# Changing an antibody Fv against a DUF1450 protein

The starting design is an antibody Fv modelled against a DUF1450 domain-containing protein from unclassified Candidatus Arthromitus.

Target sequence: MKKIDICESNFALGTDKVVEELEKSNEFEVEVHGCLGYCGECCESLFVLLDGKMIAADSPEKLLEEINNNK

Starting design: VH: EVQLVESGGGLVQPGGSLRLSCAASGFDISKVYMHWVRQAPGKGLEWVASINTRRGSTYYADSVKGRFTISADTSKNTAYLQMNSLRAEDTAVYYCARLATLLGDDYWGQGTLVTVSS VL: DIQMTQSPSSLSASVGDRVTITCRASQSISNYLAWYQQKPGKAPKLLIYSASRLASGVPSRFSGSRSGTDFTLTISSLQPEDFATYYCQQSESNEYTFGQGTKVEIK

Co-folded model of the target and the binder:
């Protein structure tokens, strides 16, 4: 089972919708963290860590597509 | 390996009650969606109920609202379907499932038969 | 709520035939559409998720597509193990409506 790590501060950009879809998935162990160390000015897009690899996009829908493409 | 195992099906008279159990293994049910889907003999699939165990939210098909209650006991890694005021049209095989969405796979139990008959 | 109208309700086909099954949603569901295969006495099995993505271990002869609220499952060359009943399922809402099913029978 693949692991997805999500930064809670990224919810302001819309990753909470991504978490909702990930909770429905059977493929991922999902962990939401208060801070992953990427939350500063260097992270201005929606992102997750998929098995430690950053996957980023500019919308929740595109992030879900990128997760599907990289899983 | 993920497994879902239903139990608690049987014969019951109209107006009666029955509680189905779904024992999960291979994953923790504390932060997931779980579903019940039924199939009447010779008929198609009908979604019955869902629970989001992280938030405690529950959702029901109109055909069972007010009569059925989905719940989960995370300490036992088990979901339940409490069925009250049963009717003949509730006769079906009941599956515990995790249904597919945008992100992937499904899991189904073997099904448990509920027969509602006089 | 969201109704899924599946057609045809049944069809007869021969091994090697191209088979097309359609499902129409009563409103937009984006790509929240899955296709399942069910054989008698068994639980359903996922074939397609997100309208067009092939599930793990499913042969490439299966494909899904979307045009607006119309969704299509295609089997490019029917095999003996493909005789089964097929269901579409929407997951856009928190109600997970299934189509009524399509039985694919041997001709």
């Amino acid at each position: 089972m693949k692991k997805i790590d999500i930064c809670e501060s990224n919810f302001a950009l819309g990753t909470d919708k991504v978490v909702e879809e990930l909770e429905k998935s059977n493929e991922f162990e999902v962990e939401v963290h208060g801070c992953l160390g990427y939350c500063g000015e260097c992270c201005e897009s929606l992102f997750v860590l998929l098995d430690g690899k950053m996957i980023a996009a500019d919308s929740p829908e595109k992030l879900l597509e990128e997760i599907n493409n990289n899983k | 390996e993920v497994q879902l195992v239903e139990s608690g099906g049987g014969l019951v008279q109209p107006g009666g009650s029955l509680r189905l159990s779904c024992a999960a293994s291979g994953f923790d049910i504390s932060k997931v969606y779980m579903h019940w889907v039924r199939q009447a003999p010779g008929k198609g699939l009908e979604w019955v109920a869902s629970i989001n165990t992280r938030r405690g939210s529950t959702y029901y098909a109109d055909s069972v609202k007010g009569r059925f209650t989905i719940s989960a006991d995370t300490s036992k890694n088990t979901a339940y379907l409490q069925m009250n005021s049963l009717r003949a049209e509730d006769t079906a095989v009941y599956y515990c499932a995790r249904l597919a969405t945008l992100l992937g796979d499904d899991y189904w139990g073997q099904g448990t038969l509920v027969t509602v008959s006089s | 709520d969201i109704q899924m109208t599946q057609s045809p309700s049944s069809l007869s086909a021969s091994v090697g035939d191209r088979v097309t099954i359609t499902c129409r949603a009563s409103q937009s569901i984006s790509n929240y559409l899955a296709w399942y295969q069910q054989k008698p006495g068994k639980a359903p099995k996922l074939l397609i998720y997100s309208a067009s993505r092939l599930a793990s271990g499913v042969p490439s002869r299966f494909s899904g597509s979307r045009s607006g609220t119309d969704f299509t499952l295609t089997i490019s060359s029917l095999q003996p193990e493909d005789f089964a009943t097929y269901y579409c399922q929407q997951s856009e809402s928190n109600e997970y409506t299934f189509g009524q099913g399509t039985k694919v029978e041997i001709k």

Numbering is sequential along each chain. All structures and binding effects here are computed, not measured.

Heavy CDR-H3 lies across the end of a target helix and the following loop. Heavy L103 nestles among target E21, L22, S25, F28 and L64, while heavy R54 and R55 form salt bridges with target E23. Light R53 and Y49 reach the target's C-terminal end. Each step is compared with the parent sequence, the best design so far.

## Step 1: heavy T101D

Indicate whether heavy T101D raises, lowers, or preserves binding.

Prediction: It lowers it. The CDR-H3 threonine rests against target K24, but with aspartate the complex cannot be modelled reliably. A negative charge may be unwelcome near target E21. The parent sequence stays.

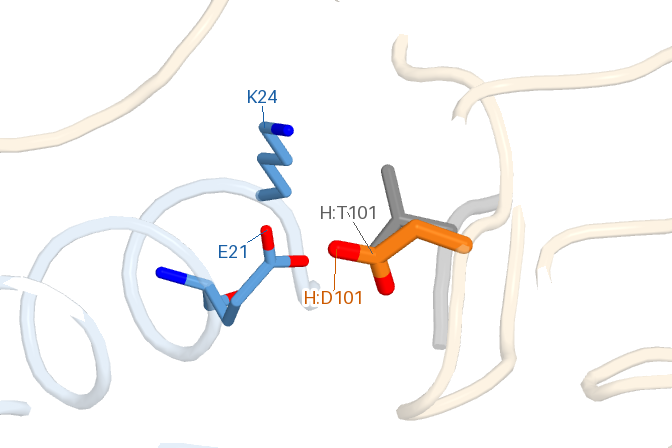
Heavy T101D near target E21 and K24, with the old side chain gray, the new one orange and target residues blue. Each close-up shows one of several predicted models, with close polar atoms joined by dashes; the discussion ignores those that don't recur across predictions.

## Step 2: light R53Q

Could you tell me whether the light R53Q variant loses or gains affinity?

Prediction: Neither, to any clear degree. The CDR-L2 arginine touches target N68 and hydrogen-bonds to N69, whereas glutamine only grazes E65. The binder shifts, losing heavy R54's salt bridge but gaining contacts through heavy V32 and Y33, which may compensate. The change is not kept.

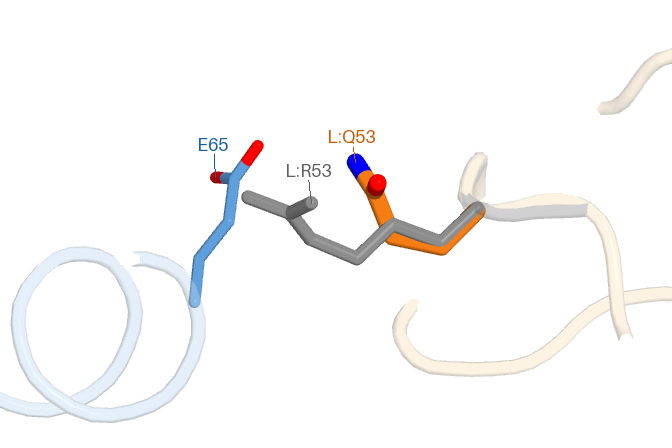
Light R53Q near target E65, with the old binder laid onto the new pose.

## Step 3: heavy F27I and R98T

Do heavy F27I and R98T together push affinity up or down?

Prediction: Up. In CDR-H1, isoleucine meets target N26, where phenylalanine has no steady contact. In CDR-H3, threonine gives up arginine's hydrogen bonds to target S25 and N26 but still touches N26, as heavy V32 now does. Smaller side chains may seat this target loop better, though neither change can be credited alone. Both carry forward.

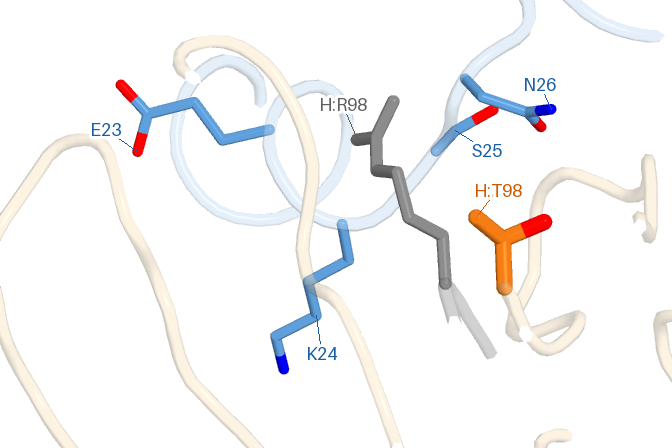
Heavy R98T beside target E23, K24, S25 and N26.

## Step 4: heavy Y33W

Is heavy Y33W worth synthesizing if my goal is tighter binding?

Prediction: Yes, the expected gain is large. Tyrosine in CDR-H1 lies against target E23 and K24; tryptophan covers E20 and K24. Heavy V32 and A100 also reach K24, although heavy T101 and L103 lose some contacts. The broader ring probably suits the hydrocarbon stems of these charged residues. W33 joins the parent sequence.

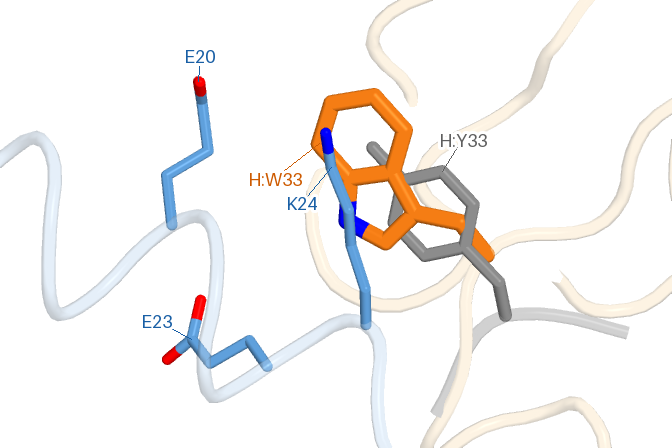
Heavy Y33W beside target E20, E23 and K24.

## Step 5: heavy Y59F and light Y96F

Indicate whether heavy Y59F with light Y96F raises, lowers, or preserves binding.

Prediction: It lowers it sharply. Each change removes a hydroxyl. Heavy Y59 in CDR-H2 only brushes target E20, light Y96 in CDR-L3 hydrogen-bonds to target K24, and neither phenylalanine holds a steady contact. The lost bond is a plausible cause, but the pair is not separated. Both tyrosines stay.

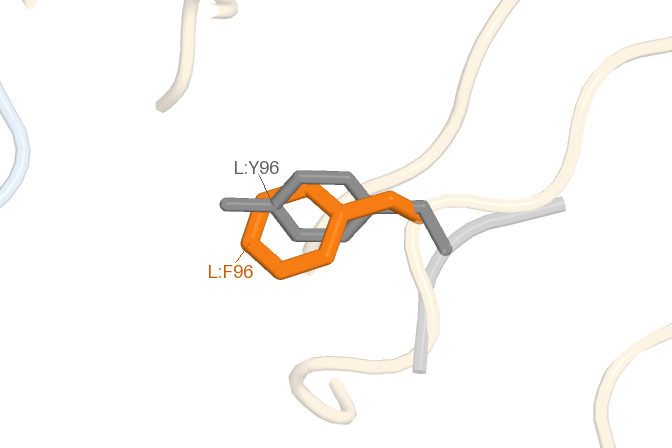
Light Y96F, with the old binder laid onto the new pose and no target residue close enough to draw.

## Step 6: light R53Q

Does light R53Q lose or gain affinity in the current parent sequence?

Prediction: It loses affinity. Arginine here hydrogen-bonds to target N69 and the backbone of N68. Glutamine bonds to target E65 instead, and light N31 loses its own bond to E65. Unlike in step 2, gains elsewhere apparently fall short, so a change's effect can depend on its background. R53 stays.

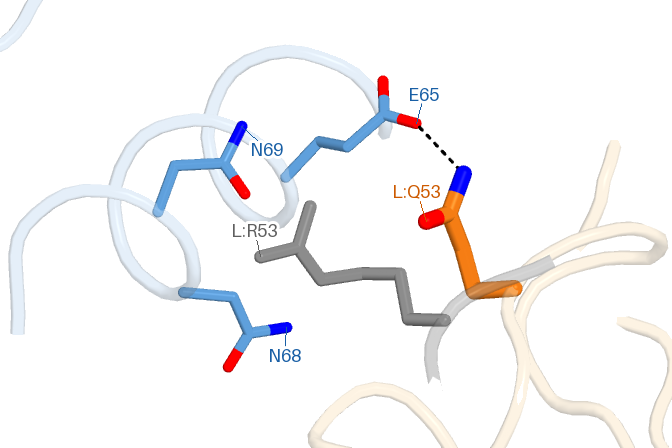
Light R53Q beside target E65, N68 and N69.

## Step 7: heavy W33Y and light R53N

I'd welcome your opinion on whether heavy W33Y with light R53N pushes affinity up or down.

Prediction: Far down. The pair removes the tryptophan covering target E20 and K24 and the arginine reaching N68 and N69, and no dependable binding position emerges. Step 4 suggests that returning to tyrosine contributes; asparagine's share is unknown. Both are discarded.

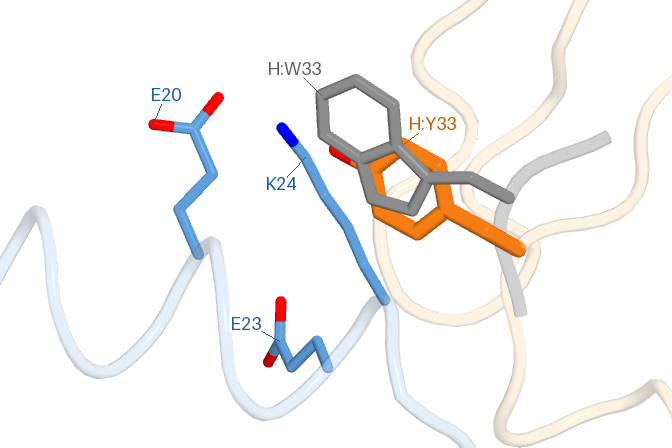
Heavy W33Y beside target E20, E23 and K24.

## Step 8: heavy A100G

Is heavy A100G worth making for tighter binding?

Prediction: Yes, likely worth it. The CDR-H3 alanine presses against target K24 and S25, which glycine hardly reaches. However, heavy L103 and D105 gain contact with S25, and heavy K31 forms a salt bridge with target E29. Removing the methyl may give the loop room or flexibility to settle. G100 is kept.

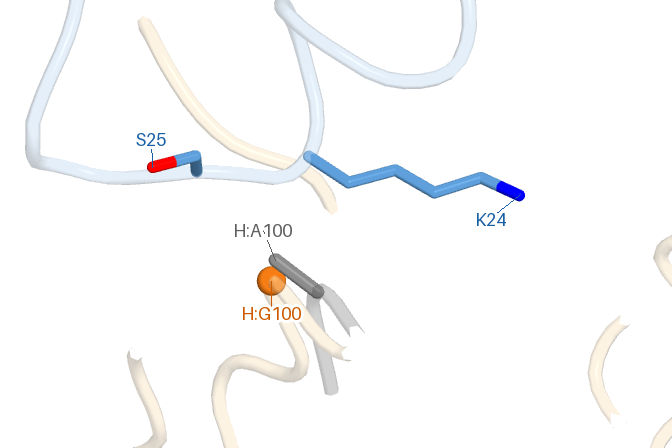
Heavy A100G beside target K24 and S25.

## Step 9: light R53K

Indicate whether light R53K raises, lowers, or preserves binding.

Prediction: It lowers it greatly. Arginine hydrogen-bonds to target N69 and the backbone of E65 while touching N68; the lysine variant cannot be placed with confidence. Charge alone seems insufficient, although the contacts do not explain why lysine fares so much worse than glutamine does earlier. R53 remains.

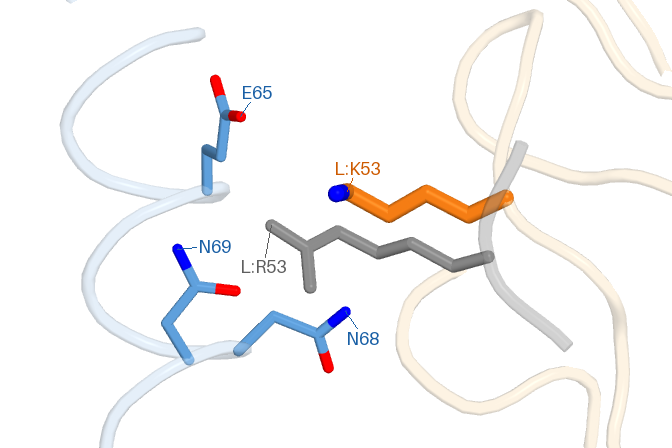
Light R53K beside target E65, N68 and N69.

## Step 10: heavy L102M

Could you tell me whether heavy L102M loses or gains affinity?

Prediction: It gains affinity. Both side chains at this CDR-H3 position lie against target E21, with a backbone hydrogen bond to N68. The gains appear nearby: heavy L103 meets target E21, and light Y32 meets K17 and E21. Flexible, unbranched methionine may let its neighbours fit more closely. M102 enters the parent sequence.

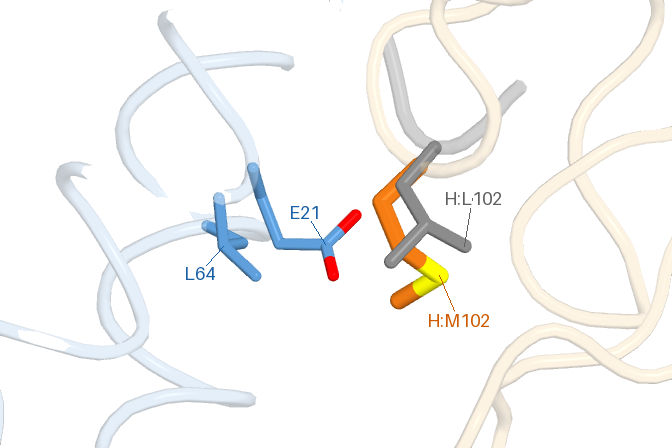
Heavy L102M beside target E21 and L64.

## Step 11: heavy R55Y and T101S

Do heavy R55Y and T101S together push affinity up or down?

Prediction: Down. Tyrosine replaces a CDR-H2 salt bridge to target E23 with a glancing contact. Neither threonine nor serine at heavy 101 steadily touches the target. The missing charge pair is the likelier cause, though it is not tested alone. Neither change is kept.

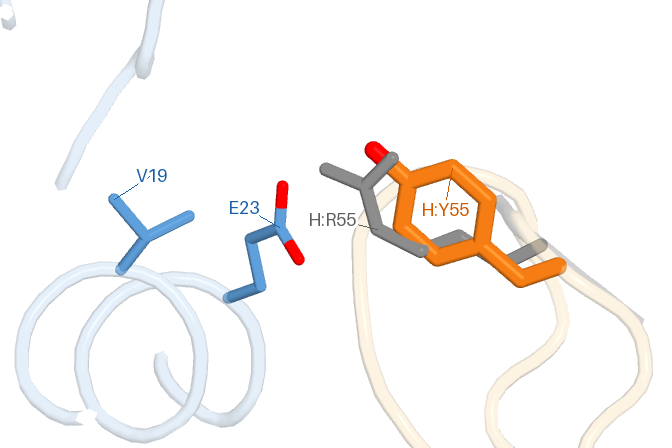
Heavy R55Y beside target V19 and E23.

## Step 12: heavy G100V and light R53Y

Is a variant with heavy G100V and light R53Y worth synthesizing for tighter binding?

Prediction: No, it probably binds far worse. Valine adds contact with target K24 and S25, but heavy D105 loses its hold on S25 and heavy M102 its bond to N68. Tyrosine only skims target E65 and N69, giving up arginine's hydrogen bonds and its salt bridge to E65. Either change could be responsible, and the parent sequence stands.

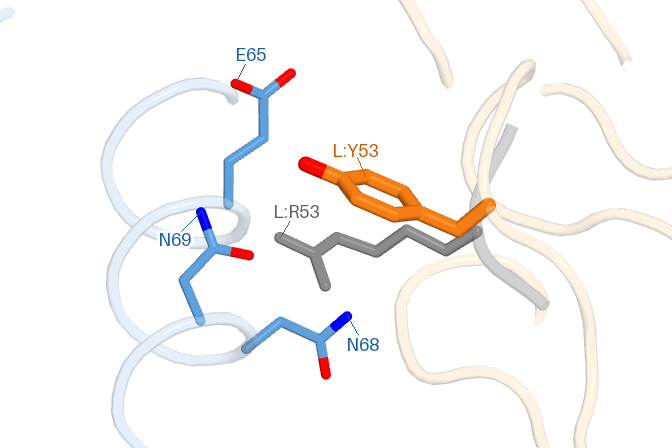
Light R53Y beside target E65, N68 and N69.

## Step 13: heavy G100P

Indicate whether heavy G100P raises, lowers, or preserves binding.

Prediction: It lowers it. Proline touches target K24 and S25 more than glycine does, yet heavy L103 loses target E21 and light Y49 loses its bond to K71. As with alanine, filling this space seems to cost better contacts elsewhere. G100 stays.

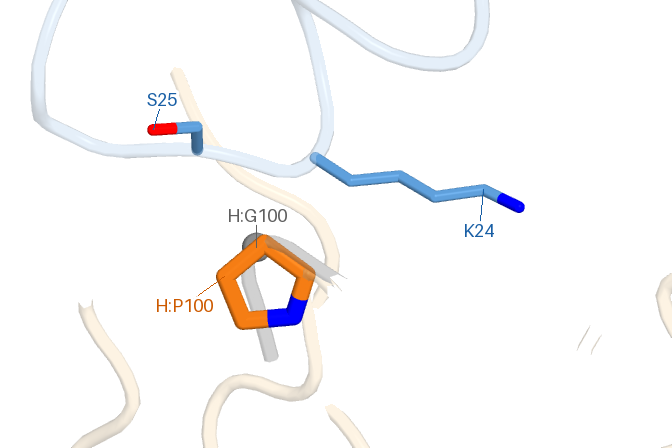
Heavy G100P beside target K24 and S25.

## Step 14: heavy L99K

Does the heavy L99K variant lose or gain affinity?

Prediction: It loses a great deal. The CDR-H3 leucine only grazes target K24, yet lysine leaves no reliable model of the complex. Repulsion from K24 or disturbed loop packing could explain this. L99 is retained.

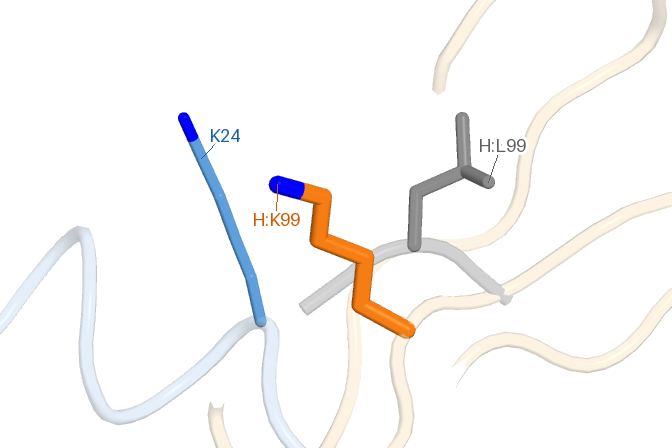
Heavy L99K near target K24, with the variant laid onto the earlier design's pose.

## Step 15: light Y49F

I'd welcome your opinion on whether light Y49F pushes affinity up or down.

Prediction: Neither direction, it seems. This framework tyrosine hydrogen-bonds to target K71, while phenylalanine makes only faint contact with N68 and K71. A bond to a terminal lysine, probably mobile, may be worth little. The parent sequence is unchanged.

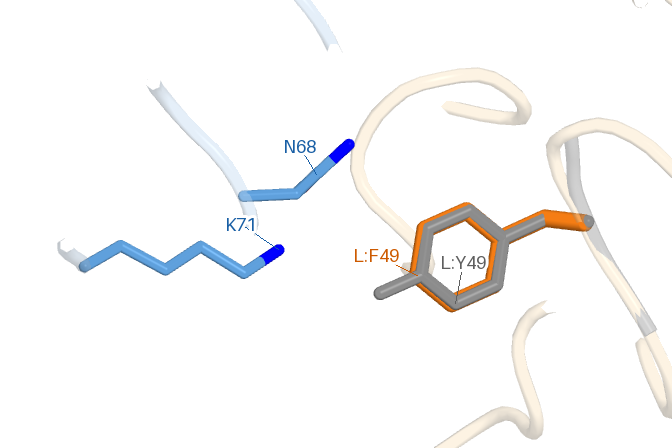
Light Y49F beside target N68 and K71.

## The best design and what the target wants

The best design carries heavy F27I, Y33W, R98T, A100G and L102M. It is predicted to bind far better than the start, with a confidently modelled interface.

Final design: VH: EVQLVESGGGLVQPGGSLRLSCAASGIDISKVWMHWVRQAPGKGLEWVASINTRRGSTYYADSVKGRFTISADTSKNTAYLQMNSLRAEDTAVYYCATLGTMLGDDYWGQGTLVTVSS VL: DIQMTQSPSSLSASVGDRVTITCRASQSISNYLAWYQQKPGKAPKLLIYSASRLASGVPSRFSGSRSGTDFTLTISSLQPEDFATYYCQQSESNEYTFGQGTKVEIK

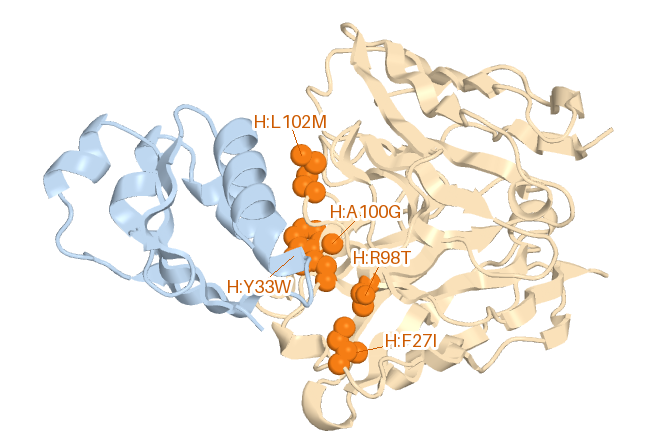
The final complex, target pale blue and binder pale orange, with side chains that differ from the start as orange spheres.

The predictions favor a broad aromatic ring at heavy 33 over target E20 and K24, glycine at heavy 100, and methionine at heavy 102. Heavy L103, never varied, supplies the hydrophobic contact with target L22, F28 and L64. Heavy I27 and T98 are favored as a pair near target N26.

Around this core, the models favor arginine at light 53 for target E65, N68 and N69. More tentatively, they support heavy R55 opposite target E23 and light Y96's hydroxyl at target K24, while light Y49's hydroxyl looks dispensable. They argue against lysine at heavy 99 or light 53, aspartate at heavy 101, and anything larger than glycine at heavy 100.